The starting design was a 93-residue minibinder directed at an ABM domain-containing protein from Sordariomycetidae.

Target sequence: MHVFFSLAFVFTRIIATMARSNCTDETYYSVSTLNVLPQNVAKVAEFFTRVSEETLKNEPAAQIYKWYKVAGKDQFVYIEQFASEADYRVHQNKSYVQGLYKEYLPYITEPFVFYPVDNTANRTVGGFERL

Starting binder sequence: SIKKIKKKLLEELIETLDNLPSTDPSSSQDWQIVKHNIRIILSLFKDIGSDDPEESLRQLKRQFKFLKKLMKSVPPEQRKEVKKEVEKLIEEM

Co-folded model of the target and the binder:
């Protein structure tokens, strides 16, 4: 049945095209930093290992969820991408994220700092991810 | 007393909001996360002071420091609502 293959191919192409061009106004990006007490770097890494595992398990709309210890600082950088802002807000309301905001307080020097990523309809974002 | 200290610190947060410049600082602009953090920390602030007065004071100072930083990230259009939440907490005490 060539009709079925043609429809599936068209839907696949539409989805792939939307994914490649859909870095504009629907995909949601978050970049943030967290400053920690020097003795607590390992503990905060444990917290975010757990949050990353829960996010991977429970949130298929979390497309990028990466964090890095900044060399030479007691600081973490968080790079996140979600299929939509609504999906990002669902993530922020998860028990393991809300629990983190409570649990991490003794270990940090200030709350999360979020960089104002241009998530507007005419967003200035770019780059690639190689699969 | 811890309750008196809490009230004074919460009144200082209101003053911080009232004295913010009309221009929004750019250090943090994700209002919904700022709102979540404020609500969580205010809830913890409310519950401090049950058993250990010295530890309670230490925790109040830490939570106040965090709240004050977060207040500086409240966008102008949201400041009245945040102020009302703090005032409600003072009233409940």
């Amino acid at each position: 049945m060539h009709v079925f293959f043609s429809l599936a191919f068209v839907f696949t192409r539409i989805i792939a095209t939307m994914a490649r061009s859909n870095c504009t106004d629907e995909t949601y990006y978050s970049v943030s930093t967290l400053n920690v007490l020097p003795q607590n770097v390992a503990k905060v890494a444990e917290f975010f290992t757990r949050v990353s595992e829960e996010t991977l398990k429970n949130e298929p709309a979390a497309q990028i969820y990466k964090w890095y210890k900044v060399a030479g600082k007691d600081q973490f950088v968080y790079i996140e991408q979600f299929a939509s802002e609504a999906d990002y807000r669902v993530h922020q309301n998860k028990s393991y994220v809300q629990g983190l905001y409570k649990e991490y307080l003794p270990y940090i020097t200030e709350p999360f700092v979020f960089y104002p990523v241009d998530n507007t309809a005419n967003r200035t974002v770019g780059g690639f991810e190689r699969l | 007393s811890i309750k008196k200290i809490k009230k004074k610190l919460l009144e200082e947060l209101i003053e911080t909001l009232d004295n913010l410049p009309s221009t929004d600082p750019s250090s943090s602009q994700d209002w919904q996360i700022v709102k979540h953090n404020i609500r969580i920390i205010l809830s913890l602030f409310k519950d401090i002071g049950s058993d250990d007065p010295e530890e309670s004071l230490r925790q109040l100072k830490r939570q106040f420091k965090f709240l004050k930083k977060l207040m500086k990230s409240v966008p102008p259009e949201q400041r009245k609502e945040v102020k009302k939440e703090v005032e409600k907490l003072i009233e409940e005490m």

The binder's second helix lay against target residues Tyr88, Gln92, Tyr101, Lys102 and Leu105, and the loop preceding it reached target Arg89 and Phe114. Its third helix covered the target from Leu105 to Pro111, where a helix gives way to a loop. All structures here were computed, and every outcome reflects a predicted interface rather than a measured affinity. Mutations always refer to the binder, and each variant was compared with its parent, the best design up to that point.

The first variant combined Gln29Glu, Asn37Ile and Ile40Phe. Gln29 had grazed target Phe114 and Pro116, Asn37 had rested on Tyr101, and Ile40 on Tyr101 and Lys102. Predicted binding was weaker. No reliable pose emerged, leaving the responsible mutation unidentified.

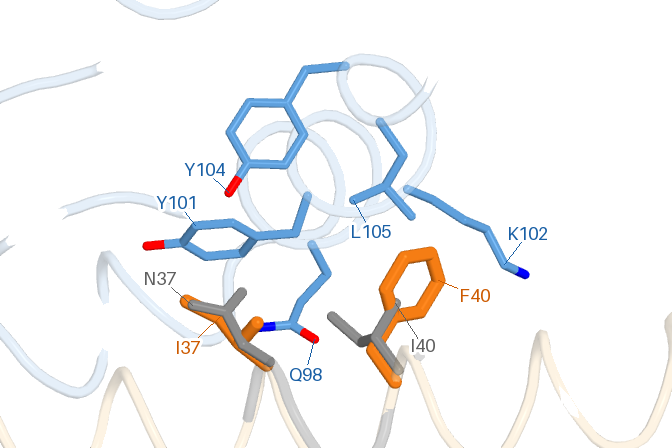
Ile40Phe and Asn37Ile are overlaid on the parent's pose near target Tyr101 and Lys102, with old side chains gray, new ones orange and target residues blue. Here and below, any dashes link polar atoms that lie close in one sampled model; the text counts only contacts that most of the models share.

Lys69His replaced a third-helix lysine that formed a salt bridge with target Glu110. Predicted binding was essentially unchanged, and the parent was retained. His69 only brushed Glu110 and Pro111, but binder His36 gained a hydrogen bond to target Gln98, possibly offsetting the lost bridge.

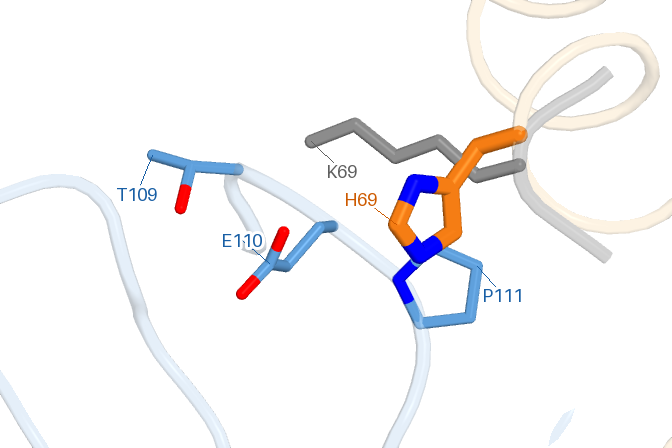
Lys69His is shown beside target Thr109, Glu110 and Pro111.

Gln29Glu was next made alone, at the loop position bordering target Phe114 and Pro116. It was predicted to impair binding and left the binder's placement uncertain. A negative charge may be unwelcome beside these nonpolar residues, and it could account for the first variant's result.

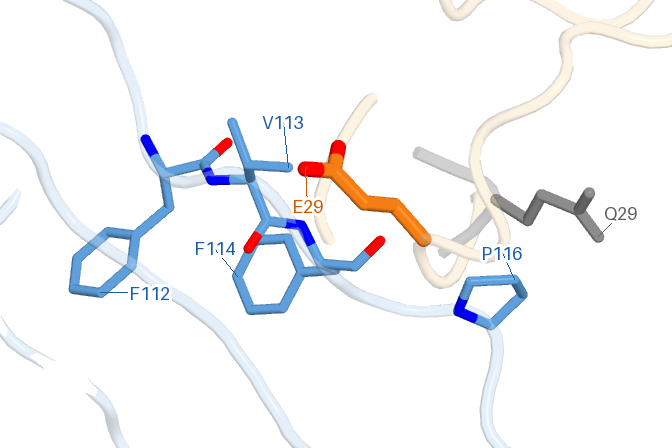
Gln29Glu is overlaid on the parent's pose near target Phe114 and Pro116.

Ile40Leu, Ile41Leu and Phe66Tyr were introduced together. Ile40 had contacted target Tyr101 and Lys102, Ile41 had contacted Leu105, and Phe66 had covered Leu105, Ile108, Glu110 and Pro111. Predicted binding weakened, with no dependable pose. Even these conservative changes may have disturbed the fit around Leu105.

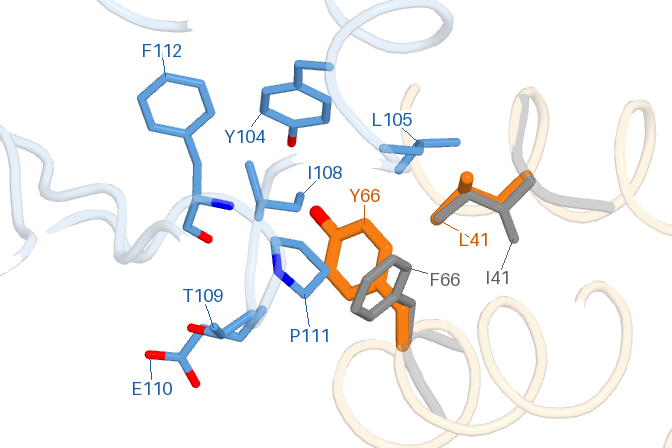
Phe66Tyr and Ile41Leu are overlaid on the parent's pose near target Leu105, Ile108 and Pro111.

Another variant carried Gln29Trp, Asp30Tyr and Arg62Trp. Gln29 had skimmed target Phe114 and Pro116, while Asp30 had lain on Phe114 and paired with Arg89. Arg62 had leaned on Pro106 and hydrogen-bonded to the backbone of Leu105 and Ile108. The combination was predicted to impair binding. The complex could not be modelled reliably, perhaps because bulky rings displaced polar contacts.

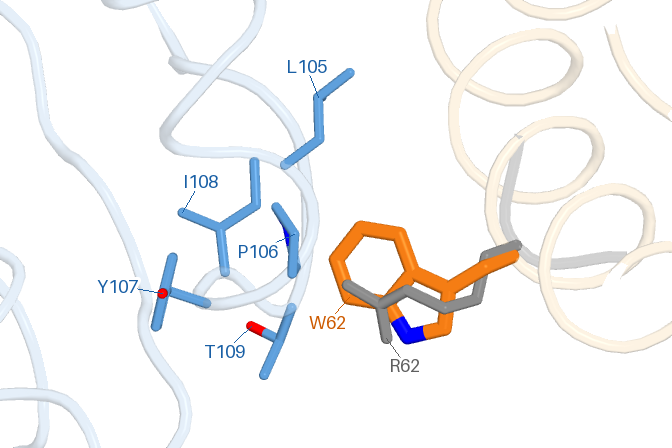
Arg62Trp is overlaid on the parent's pose near target Leu105, Pro106 and Ile108.

Ser26Tyr, Asp30Asn and Gln63Arg followed. Ser26 had made no persistent target contact, Asp30 had bridged to target Arg89, and Gln63 had lightly touched Leu105. Binding was predicted to be weaker, and the pose was unresolved. Neutral asparagine cannot form the salt bridge, a plausible but unisolated cause.

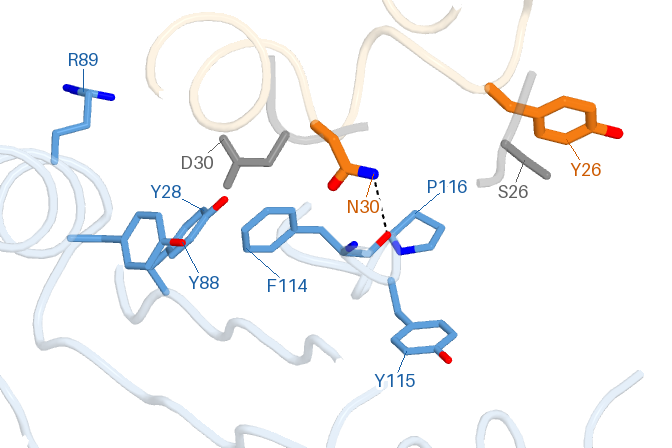
Asp30Asn and Ser26Tyr are shown near target Tyr28, Arg89 and Phe114.

Gln63Glu, Phe66Ser and Leu70Lys altered the third helix. Gln63 had bordered target Leu105, Phe66 had spanned Leu105, Ile108, Glu110 and Pro111, and Leu70 had rested on Pro111. Predicted binding fell, without a credible pose. Small or charged side chains probably covered this largely nonpolar patch poorly.

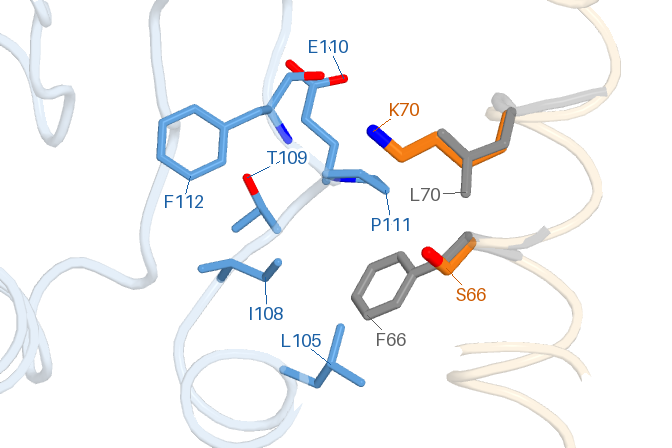
Phe66Ser and Leu70Lys are overlaid on the parent's pose near target Ile108, Glu110 and Pro111.

Arg62Glu reversed the charge of the residue that hydrogen-bonded to the target backbone at Leu105 and Ile108. This was predicted to impair binding, and no stable placement was found. Carbonyl oxygens exposed at the end of a helix would be expected to repel a carboxylate.

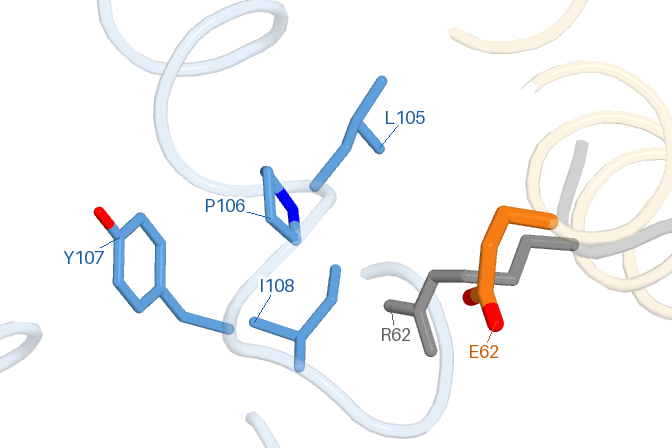
Arg62Glu is shown beside target Leu105, Pro106 and Ile108.

Lys69Asn changed the salt-bridge partner of target Glu110 to a short amide. Predicted binding was weaker, with the pose in doubt. Because histidine had been tolerated without the bridge, its loss alone did not explain the result.

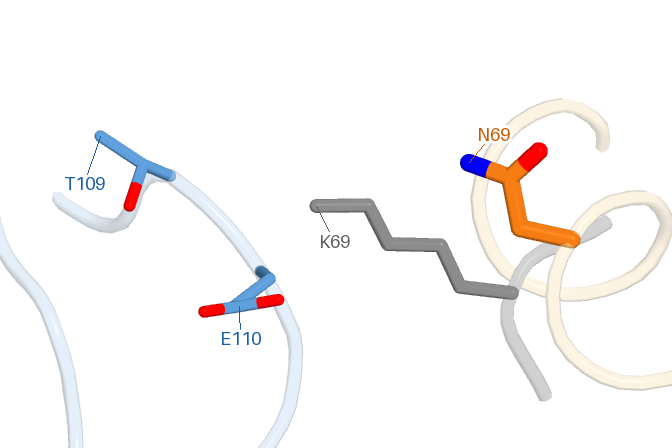
Lys69Asn is shown beside target Thr109 and Glu110.

Arg62Leu, Phe66Ile and Lys69Arg together replaced the residues that bonded to the target backbone, covered the Leu105–Pro111 patch and paired with Glu110, respectively. Predicted binding stayed about level, so the starting design remained the parent. Leu62 grazed Pro106, Ile66 met Ile108 and Pro111, and Arg69 lay on Pro111. Binder Gln32 gained a hydrogen bond to target Arg89. The original polar contacts at positions 62 and 69 thus appeared replaceable.

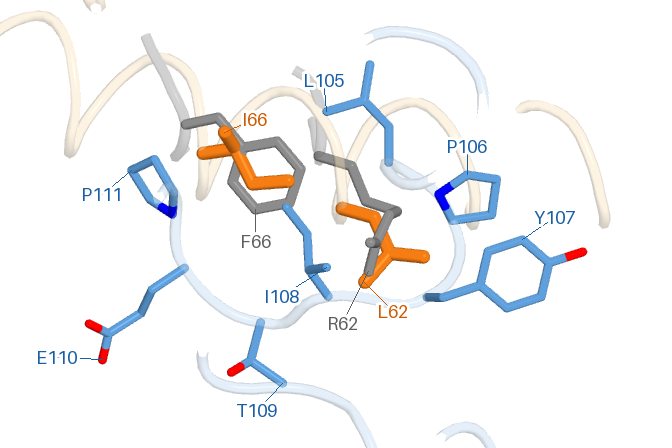
Phe66Ile and Arg62Leu are shown near target Pro106, Ile108 and Pro111.

Gln32Met, Ile40Val and Arg62Asn were then combined. Gln32 had brushed target Arg89, Ile40 had contacted Tyr101 and Lys102, and Arg62 had engaged Pro106 and the adjacent backbone. The set was predicted to impair binding and gave no trustworthy pose. The shorter residues at 40 and 62 may have left gaps.

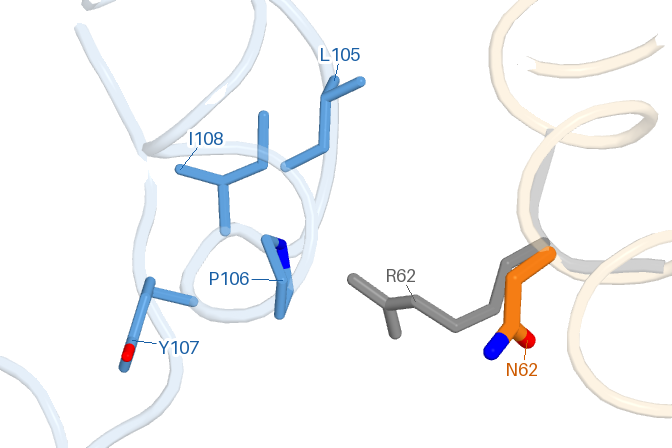
Arg62Asn is overlaid on the parent's pose near target Leu105, Pro106 and Ile108.

Ile33Asn changed a second-helix residue that sat against target Tyr88, Gln92 and Phe114. Predicted binding was much stronger, and this variant became the parent. Asn33 hydrogen-bonded to Arg89 and Gln92 while keeping contact with Phe114. Binder Asp30 also gained a hydrogen bond to target Tyr28 and a backbone-to-backbone bond with Phe114. The small amide probably satisfied polar groups that isoleucine could only cover, and may have let the neighboring loop settle closer.

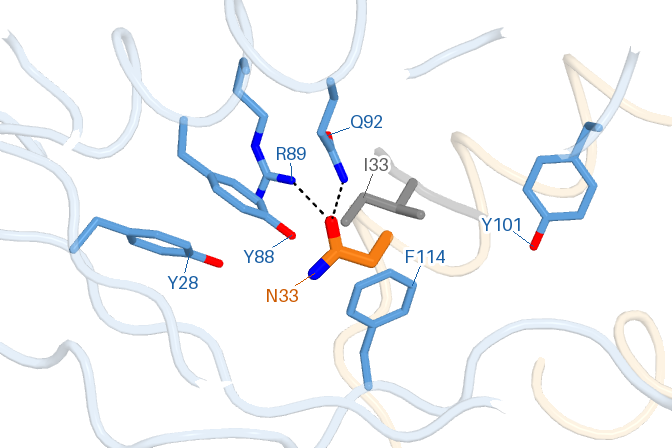
Ile33Asn is shown among target Tyr88, Arg89, Gln92 and Phe114.

His36Asn, Asn37Gln and Phe66His were made on this background. His36 had contacted target Gln92, Asn37 had hydrogen-bonded to Tyr101, and Phe66 had covered Leu105 and Ile108 through Pro111. Together they were predicted to improve binding and were carried forward. Gln37 hydrogen-bonded to the backbone of Phe112 and lay against Phe112 and Phe114. Asn36 lightly touched Gln92, Gln98 and Tyr101, and His66 kept contact with Glu110 and Pro111. Elsewhere, binder Gln32 settled on Arg89 and Ile41 on Leu105, while the hydrogen bonds from Asn33 to Gln92 and from Arg62 to Ile108 disappeared. Glutamine's longer reach may have helped, although no mutation was tested separately.

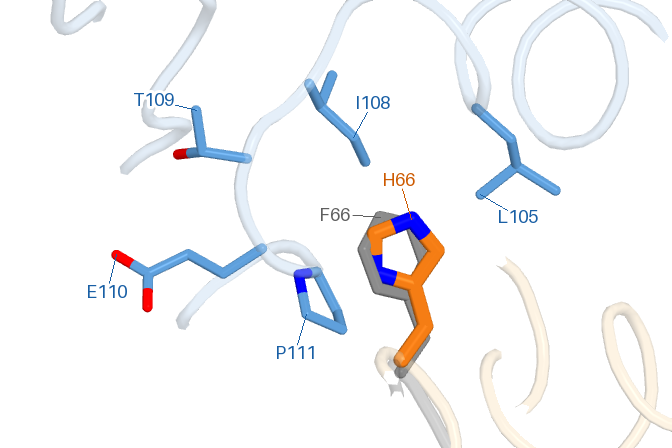
Phe66His is shown near target Ile108, Glu110 and Pro111.

The next variant comprised Leu44Asn, Arg62Phe and Lys69Glu. In the parent, Leu44 grazed target Leu105, Arg62 rested on Pro106, and Lys69 paired with Glu110. Predicted binding was far weaker. Asn44 only skimmed Lys102 and Leu105, Phe62 covered Leu105 and Pro106, and Glu69 lay on Pro111, close to the like charge of Glu110. That repulsion may have contributed, and a restored salt bridge between binder Asp30 and target Arg89 did not compensate.

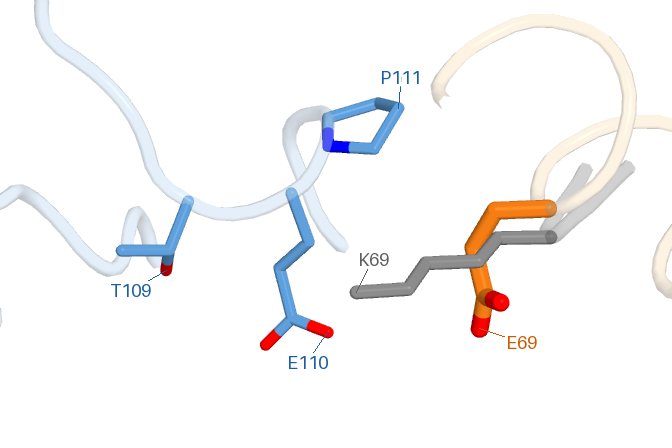
Lys69Glu is shown beside target Glu110 and Pro111.

Thr16Ile, Asp30Glu and Met93Leu were applied to the same parent. Thr16 and Met93 had no lasting target contacts, whereas Asp30 hydrogen-bonded to target Tyr28 and the Phe114 backbone. The variant was predicted to impair binding severely, and its pose was indeterminate. Glutamate's extra length may have disrupted the loop's fit, though effects of the other mutations on the binder's fold could not be excluded.

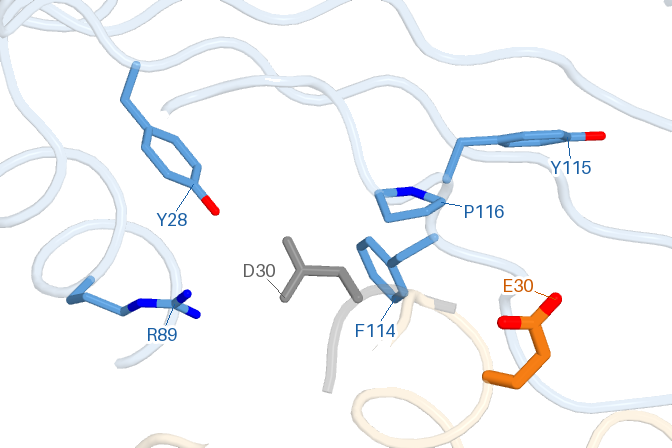
Asp30Glu is overlaid on the parent's pose near target Tyr28, Arg89 and Phe114.

Leu44Tyr, Gln59Leu and Arg62Met were also tested together. Leu44 had made slight contact with target Leu105, Gln59 had no steady partner, and Arg62 had lain on Pro106. Predicted binding was stronger, and these mutations were kept. Tyr44 spread across Lys102, Leu105 and Pro106, while Leu59 and Met62 both pressed on Pro106. Binder Asp30 regained its salt bridge with Arg89, Arg39 hydrogen-bonded to Gln98, and Gln63 bonded to the Leu105 backbone. Fuller nonpolar coverage of the proline probably helped, although the individual contributions were not separated.

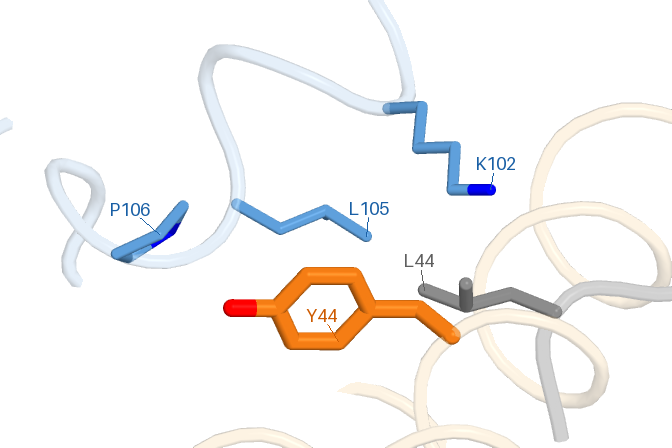
Leu44Tyr is shown against target Lys102, Leu105 and Pro106.

This last variant was the best overall, carrying Ile33Asn, His36Asn, Asn37Gln, Leu44Tyr, Gln59Leu, Arg62Met and Phe66His. Its interface was modelled with confidence, and its predicted binding was far stronger than that of the starting design.

Final binder sequence: SIKKIKKKLLEELIETLDNLPSTDPSSSQDWQNVKNQIRIILSYFKDIGSDDPEESLRLLKMQFKHLKKLMKSVPPEQRKEVKKEVEKLIEEM

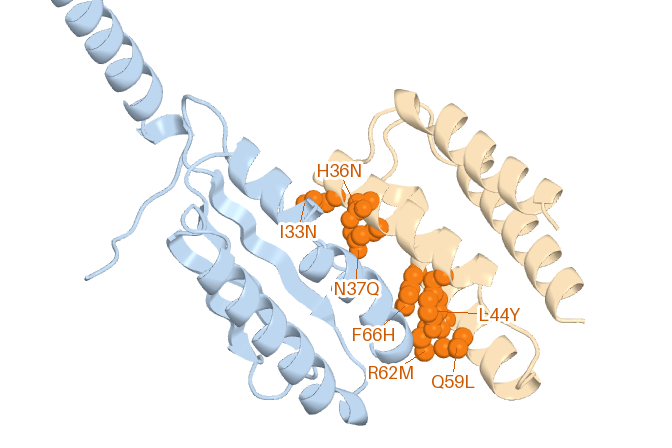
The final complex is shown with the target pale blue, the binder pale orange and side chains that differ from the start as orange spheres.

Overall, the predictions favored a binder that was polar at one end of the site and largely nonpolar at the other. Near target Tyr28, Tyr88, Arg89 and Phe114, they favored aspartate at binder position 30 and a small amide at 33, the only substitution shown to help on its own. Glutamine at 37 reached the target's Phe112 backbone, while polar residues at 36 and 39 engaged Gln98. Along target Tyr101 to Pro106, the preferred arrangement was isoleucine at 40 and 41, tyrosine at 44 and flexible nonpolar side chains at 59 and 62. Target Ile108 through Pro111 was covered by histidine at 66 and leucine at 70, with lysine at 69 facing Glu110. The predictions argued against glutamate at 29 or 62 and asparagine at 69. Less certainly, because these changes came only in combinations, they disfavored an acid at 69, a small polar residue at 66 and replacement of Asp30 or Ile40.